Nanobody substitutions against an ABM domain-containing protein

The site on this ABM domain-containing protein from Enterobacterales poses a problem of mixed chemistry. Its strands set aliphatic and aromatic side chains among polar ones, and an adjoining loop puts a valine next to a glutamate. A binder has to cover the greasy surface without leaving polar groups cut off from both water and hydrogen-bond partners.

Target sequence, possibly one domain of the protein: MSDKPILIIASMIAKPGKGDELYEVLQRCVPPSRLEQGNVHYDLYRSVENSDSFLFHETWKNAAAVDLHEAQPHFLTLLKEAGPLLAEAPLINKI

Starting nanobody (VHH): EVQLVESGGGLVQPGGSLRLSCAASGSTSNVFLMAWYRQAPGKGRELVAGIFIADVIFYADSVKGRFTISRDNAKNTLYLQMNSLRPEDTAVYYCAFLIRSDDDGNYYLYWGQGTLVTVSS

Computed backbone of the complex, before any changes:
């Protein structure tokens, strides 16, 4: 596993008219993610010219921290609740 | 392989304006994010504004309505128009491009050297 910090940039697009609902789902994941020991920062952005478009910008201490995050109840709840609201699969870049 | 050079920083009074430029050279195919970050003394870098693929634009809440990100593809240049500047905007501003390498399929985030913006009376 890599010991270097991992930057995650994840883009999500809601179905038309579902932007506010998706925003609420995504927002609930922010505080518990920031409490994880391996989290450096966890930030959610909403596009001004397309209010259905969202971006997570996250840094984790290492790959093991990302693995732990992806196993957390708040992350799994995010996947379950956001899935039906998305117009397409998220675009996720881990760096 | 990709070089980014920022310019346009300086000393400005509160309420003033600056326009930052970032000139990109080298292999700029497969760009996923073109962004401005800033780093205040003693703090981490934060994403200020970005243009993600398909021209979707994001801003940090602290700069919405005051800053405008834009690009000129013909000149390979990214811009940040900063209006109504406040002392808390004082930081080194960095241009960053997220690019997928054709050689290995991995994503790389390239950084400029930074340009200092100081907002003070």
């Amino acid at each position: 596993m890599s010991d270097k910090p991992i930057l995650i940039i994840a883009s999500m697009i809601a179905k038309p008219g579902k932007g506010d609902e998706l925003y609420e789902v995504l927002q609930r994941c922010v505080p518990p993610s920031r409490l994880e020991q391996g989290n450096v920062h966890y930030d959610l952005y909403r596009s001004v010219e397309n209010s259905d478009s969202f971006l997570f910008h996250e840094t984790w201490k290492n790959a093991a921290a990302v693995d732990l995050h992806e196993a957390q109840p708040h992350f799994l709840t995010l996947l379950k609740e956001a899935g039906p609201l998305l117009a397409e699969a998220p675009l996720i870049n881990k760096i | 392989e990709v070089q980014l050079v920022e310019s346009g920083g300086g000393l400005v009074q509160p309420g003033g304006s600056l326009r930052l430029s970032c000139a990109a050279s080298g292999s700029t195919s497969n760009v996923f994010l073109m962004a401005w970050y800033r780093q205040a003394p003693g703090k981490g870098r934060e994403l200020v504004a970005g243009i993600f693929i398909a021209d979707v634009i994001f801003y940090a809440d602290s700069v919405k309505g005051r800053f405008t990100i834009s690009r000129d593809n013909a000149k390979n240049t990214l811009y940040l128009q900063m209006n109504s500047l406040r002392p808390e905007d004082t930081a080194v501003y960095y241009c960053a491009f997220l690019i997928r390498s054709d050689d290995d399929g991995n994503y790389y985030l390239y950084w400029g050297q930074g340009t200092l913006v100081t907002v003070s009376s």

Every structure and every effect on binding described here is computed rather than measured. Residues are numbered sequentially along each chain, not by an antibody scheme. All substitutions are in the binder, and each mutant is made from and compared with the parent, the best design at that point.

Mutant 1. This mutant makes I53->L and Y59->L in CDR2, and the prediction is enhanced binding. I53 rests against target L91 and Y59 against target V48, whereas L53 only grazes L91 and L59 only grazes target Y45. Lighter contacts do not explain the gain, and neither substitution can be credited alone. Both pass into the new parent.

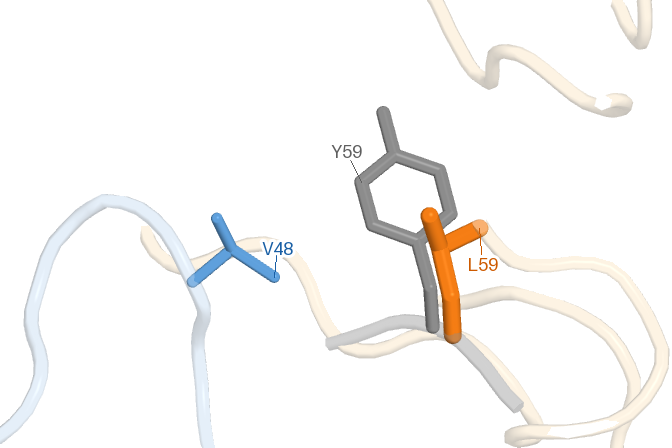
Y59->L near target V48, with the old side chain in gray, the new one in orange and the target in blue. In every panel, a dashed line is a polar contact in that particular model; the text follows the consensus of the predictions, so the two can differ.

Mutant 2. Against the parent, V56->I with F58->Y is predicted to be far worse. V56 only skims target S47, E49 and S53, but F58 lies against target Y45, R46, S47, S53, F54 and L55. The mutant has no reliable pose. A ring so closely surrounded may lack room or a partner for an added hydroxyl, although I56 could also contribute. The parent stays.

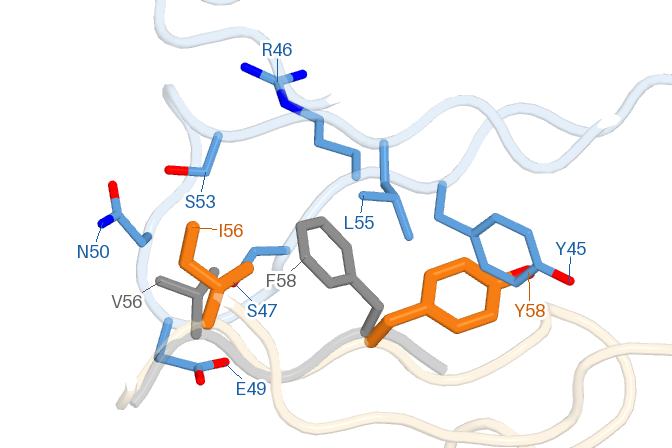
F58->Y and V56->I laid onto the parent's pose, with target Y45, R46, S47, E49, S53 and L55.

Mutant 3. The binder is altered by L33->Y and F58->Y, and its predicted grip loosens greatly. In the parent, L33 of CDR1 makes marginal contact with target I9, while the mutant cannot be placed with confidence. A second failure with Y58 adds to the suspicion of that hydroxyl, but the bulkier residue at 33 is not cleared. Neither is kept.

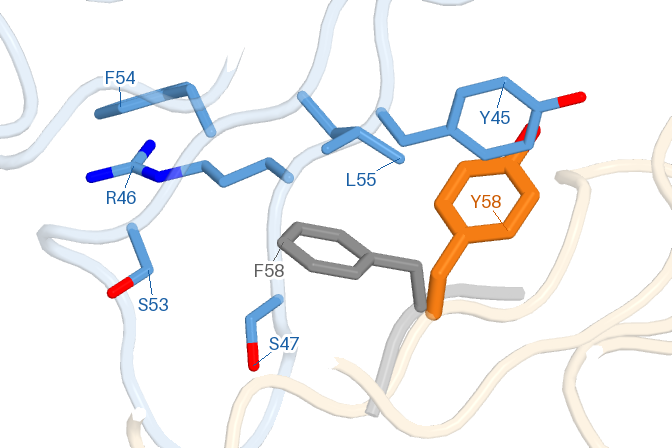
F58->Y laid onto the parent's pose, among target Y45, R46, S47, S53, F54 and L55.

Mutant 4. Here the pair is F52->Y and L98->N, and the prediction is sharply reduced binding. F52 sits against target S11, L55 and L91, and L98 of CDR3 against target N93 and I95. No dependable pose emerges for the mutant. Both substitutions bring polar groups to partly hydrophobic surfaces, where shedding their water may be costly. The parent is unchanged.

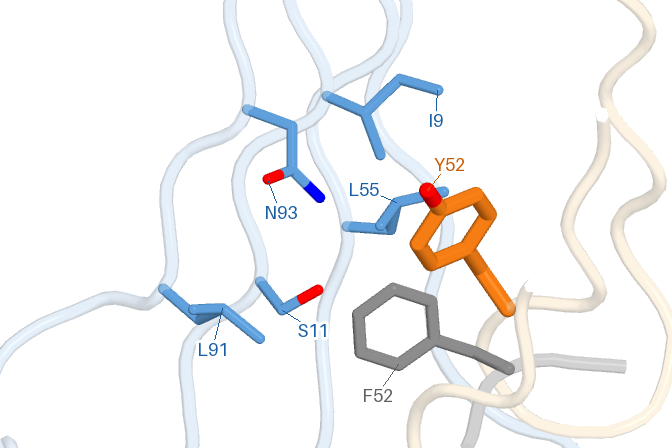
F52->Y beside target I9, S11, L55, L91 and N93.

Mutant 5. Compared with the parent, F52->M with Y107->L is predicted to be better. M52 keeps the ring's contacts with target S11 and L55 but gives up L91. In CDR3, L107 lies against target N93 as the tyrosine did. Nonaromatic, hydrophobic side chains seem acceptable at both positions, though the contacts do not show where the gain arises. Both are carried forward.

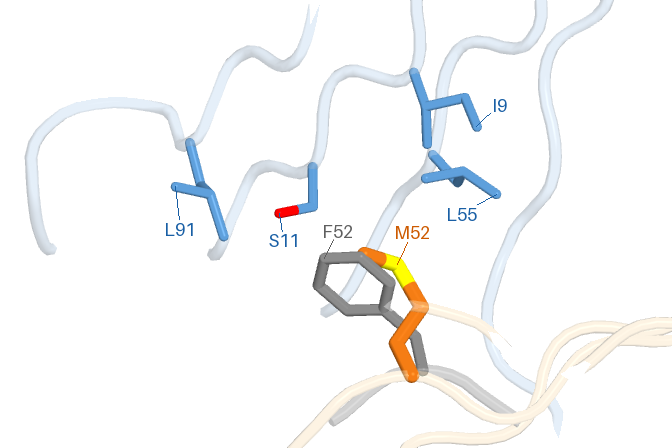
F52->M beside target I9, S11, L55 and L91.

Mutant 6. With I57->T and L109->K, the binder's modelled grip loosens. T57 preserves the backbone hydrogen bonds to target S47, V48 and E49 and adds a hydrogen bond to E49, but it loses the isoleucine's packing against V48. K109 settles against target L7, which L109 only brushes. Elsewhere, binder F32 gains contact with target I9, L91 and N93, while binder K64 loses its hydrogen bond to the target R46 backbone and its contact with V48. The losses around V48 may outweigh the additions, and the parent stands.

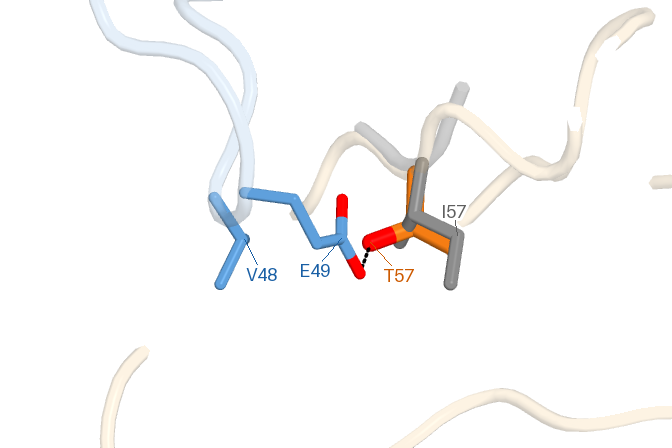
I57->T next to target V48 and E49.

Mutant 7. For V56->H with F58->Y, the prediction is much reduced binding. The parent's light contact at 56 and extensive packing at 58 give way to a complex too uncertain to read. Y58 has now fared badly alongside three different substitutions, which makes it the likely common cause, although none of these mutants isolates it. The pair is dropped.

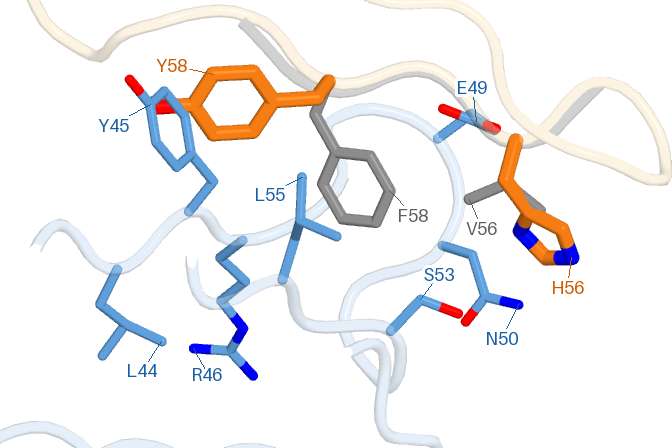
F58->Y and V56->H laid onto the parent's pose, with target Y45, R46, E49, N50, S53 and L55.

Mutant 8. Relative to the parent, M52->F with I57->P is computed to be far worse. M52 contacts target S11 and L55, and the I57 backbone hydrogen-bonds to the target loop from S47 to E49. The mutant yields no trustworthy pose. Proline lacks an amide hydrogen and restricts the backbone, so it plausibly disrupts this pairing, whereas phenylalanine at 52 is already accommodated in the starting design. The parent stays.

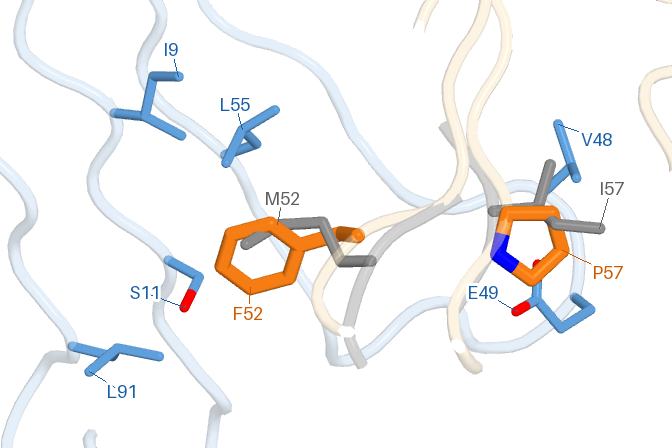
M52->F and I57->P laid onto the parent's pose, with target I9, S11, V48, E49, L55 and L91.

Mutant 9. The binder is altered by F32->V and D55->E, and its predicted grip tightens. V32 grazes target N93 just as F32 does, and E55 has no steady contact where D55 skims target E49. Binder M52 gains packing against target I9, while binder I57 loses its backbone hydrogen bond to E49. Less repulsion between the acidic residue at 55 and target E49 is conceivable, but the contacts give no clear explanation. Both substitutions join the parent.

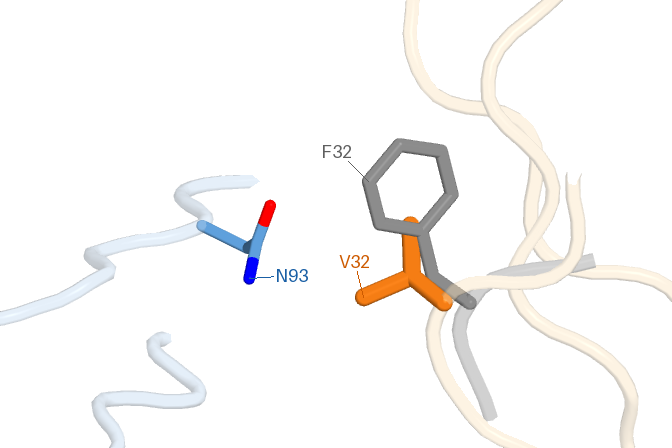
F32->V near target N93.

Mutant 10. This mutant combines M52->I and L53->F, and the prediction is greatly reduced binding. In the current parent, M52 leans on target I9 and L53 on target L91. The mutant's position on the target is unresolved. Isoleucine branches close to the backbone and has less reach than methionine, while phenylalanine may crowd L91, so either could be responsible. Neither is retained.

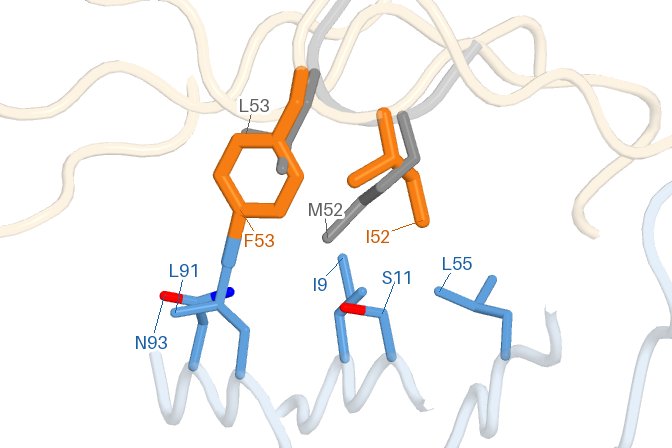
M52->I and L53->F beside target I9, S11, L55, L91 and N93.

Mutant 11. Against the parent, M52->F alone is predicted to be better. Where methionine packs against target I9, the ring spans I9, S11, L55 and L91. The gain belongs to this substitution, probably because a broad, rigid, nonpolar face covers the aliphatic patch more fully. In hindsight, this points to proline as the trouble in mutant 8 and hints that L107 is the useful change in mutant 5. F52 enters the parent.

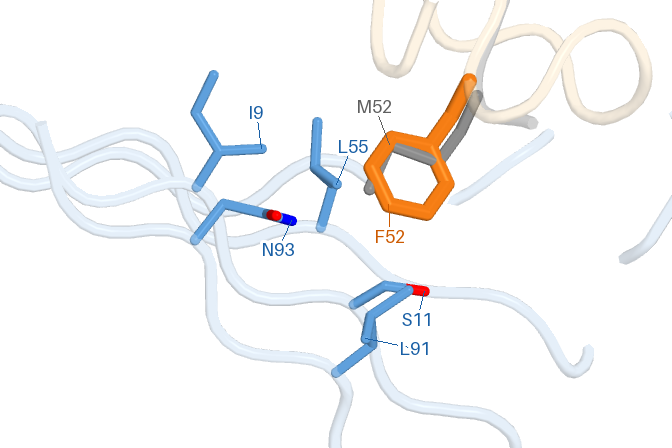
M52->F beside target I9, S11, L55, L91 and N93.

Mutant 12. With L33->I and F58->I, the binder's expected grip loosens greatly. L33 is barely in reach of target I9, while F58 covers the target stretches from Y45 to S47 and from S53 to L55. No convincing pose is found for the mutant. Isoleucine is still hydrophobic, so the ring's size and flatness may be what is missing, though I33 remains a possible cause. The parent stands.

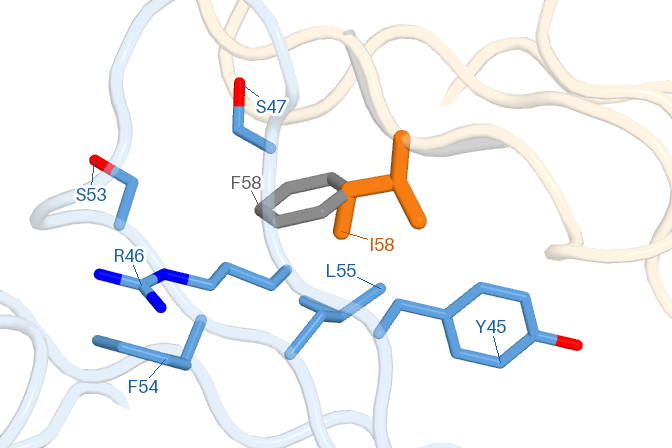
F58->I laid onto the parent's pose, among target Y45, R46, S47, S53, F54 and L55.

Mutant 13. For V32->F with V56->F, the prediction is much reduced binding. Position 32 only brushes target N93 either way. F56 presses against target I13, N50 and S53, far more contact than valine makes. Binder I57 and L59 gain packing against target V48, and I57 also forms a backbone hydrogen bond with it. However, binder K64 loses its hydrogen bond to the target R46 backbone, as in mutant 6. The added ring may shift how CDR2 is seated, at a cost the new contacts do not repay. Both substitutions are dropped.

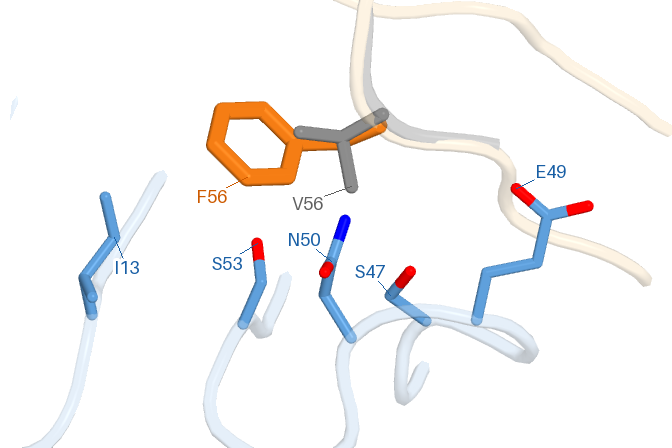
V56->F beside target I13, S47, E49, N50 and S53.

Mutant 14. Compared with the parent, F58->W with L98->G is predicted to be worse. The binder adopts a different pose. W58 lies against target I95, away from the site F58 occupies, while G98 only grazes target Y45 in place of the leucine's packing against I95. The indole may be too large for the original site, and glycine leaves no side chain to pack, but their effects cannot be separated. The parent is kept.

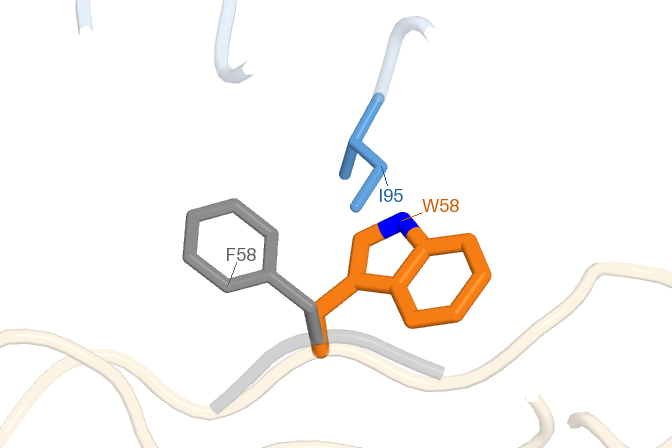
F58->W near target I95, with the parent laid onto the mutant's pose.

Mutant 15. The binder is altered by V32->A and L59->F, and its predicted grip loosens greatly. V32 and L59 make only glancing contact with target N93 and Y45, respectively, yet the mutant has no reliable pose. The contacts do not explain this, and ring size alone is a weak argument because the starting design accommodates tyrosine at 59. Neither substitution is carried forward.

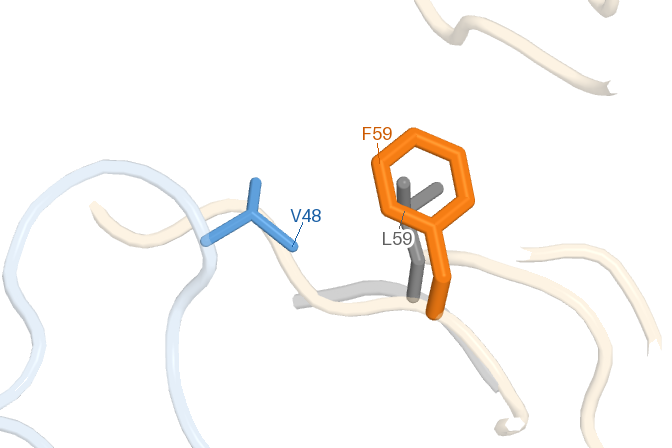
L59->F near target V48.

Mutant 16. Here the pair is I57->A and L109->Y, and the prediction is sharply reduced binding. The I57 backbone hydrogen-bonds to target S47 and E49, and L109 skims target L7. The mutant cannot be confidently placed. Alanine can make the same backbone bonds, but it favors an extended backbone less than isoleucine does and may present them poorly. The larger Y109 could also interfere. The parent stays.

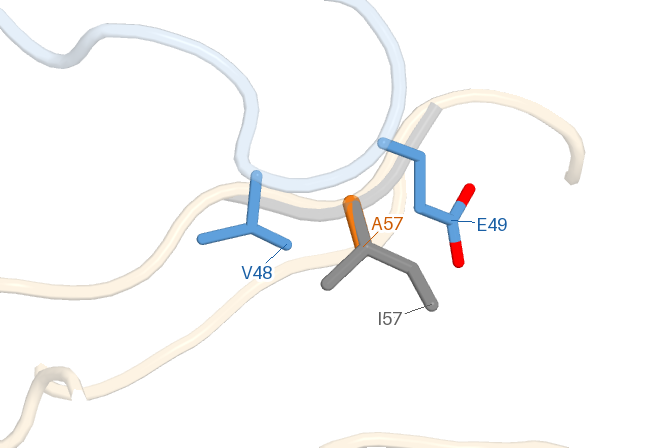
I57->A next to target V48 and E49.

Mutant 17. Against the parent, L107->W is predicted to be far worse. L107 fits against target N93 and I95, and tryptophan alone is enough to leave the complex without a dependable pose. Since both tyrosine and leucine can pack here, the likely problem is the bulk or shape of the fused rings. Leucine is retained.

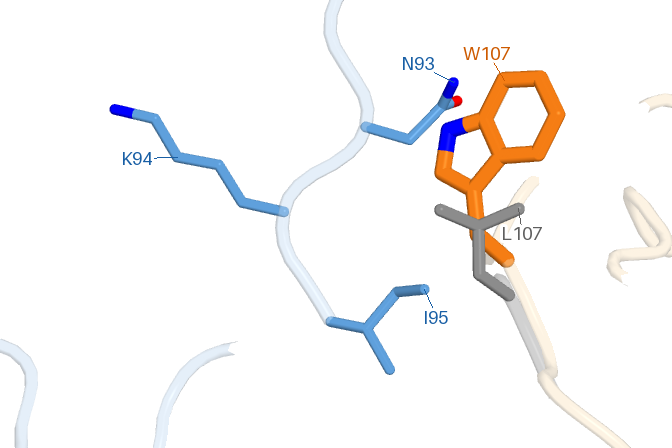
L107->W beside target N93, K94 and I95.

The best design overall is mutant 11, which differs from the start by F32->V, I53->L, D55->E, Y59->L and Y107->L, with position 52 back at phenylalanine. It is predicted to bind far better than the starting nanobody, and its interface is modelled with confidence.

Final sequence: EVQLVESGGGLVQPGGSLRLSCAASGSTSNVVLMAWYRQAPGKGRELVAGIFLAEVIFLADSVKGRFTISRDNAKNTLYLQMNSLRPEDTAVYYCAFLIRSDDDGNLYLYWGQGTLVTVSS

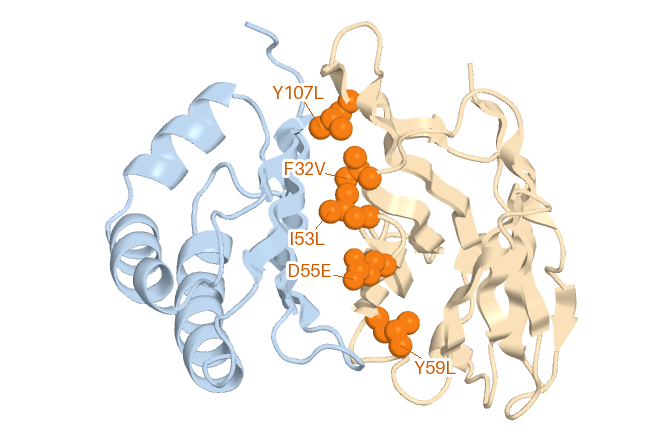
The whole final complex, with the target in pale blue, the binder in pale orange and the side chains that differ from the start as orange spheres.

The predictions favor a binder built around two phenylalanines in CDR2. F52 covers target I9, S11, L55 and L91 and outperforms methionine in a direct comparison. F58 lies against target Y45 to S47 and S53 to L55. Beside it, isoleucine is favored at 57, where the backbone hydrogen-bonds to target S47 and E49. In CDR3, medium-sized aliphatic side chains suit the strand bearing target N93 and I95: binder L98 and L107 pack there, and binder R100 hydrogen-bonds to N93.

The framework also carries part of the modelled interface, although no substitution tests it. Binder Y37 hydrogen-bonds to target H57, and binder L47 packs against target Y45 and H57 with a backbone hydrogen bond to Y45. Binder K64 rests on target V48 and hydrogen-bonds to the R46 backbone, a bond whose loss twice accompanies weaker predicted binding.

The clearest thing to avoid is tryptophan at 107. On the less certain evidence of paired substitutions, the predictions also disfavor replacing F58, I57 or L98, putting tyrosine or isoleucine at 52, and enlarging V56. They favor keeping the central rings and backbone hydrogen bonds in place, with modest side chains such as V32, L53 and L59 around them, over adding contacts at the rim.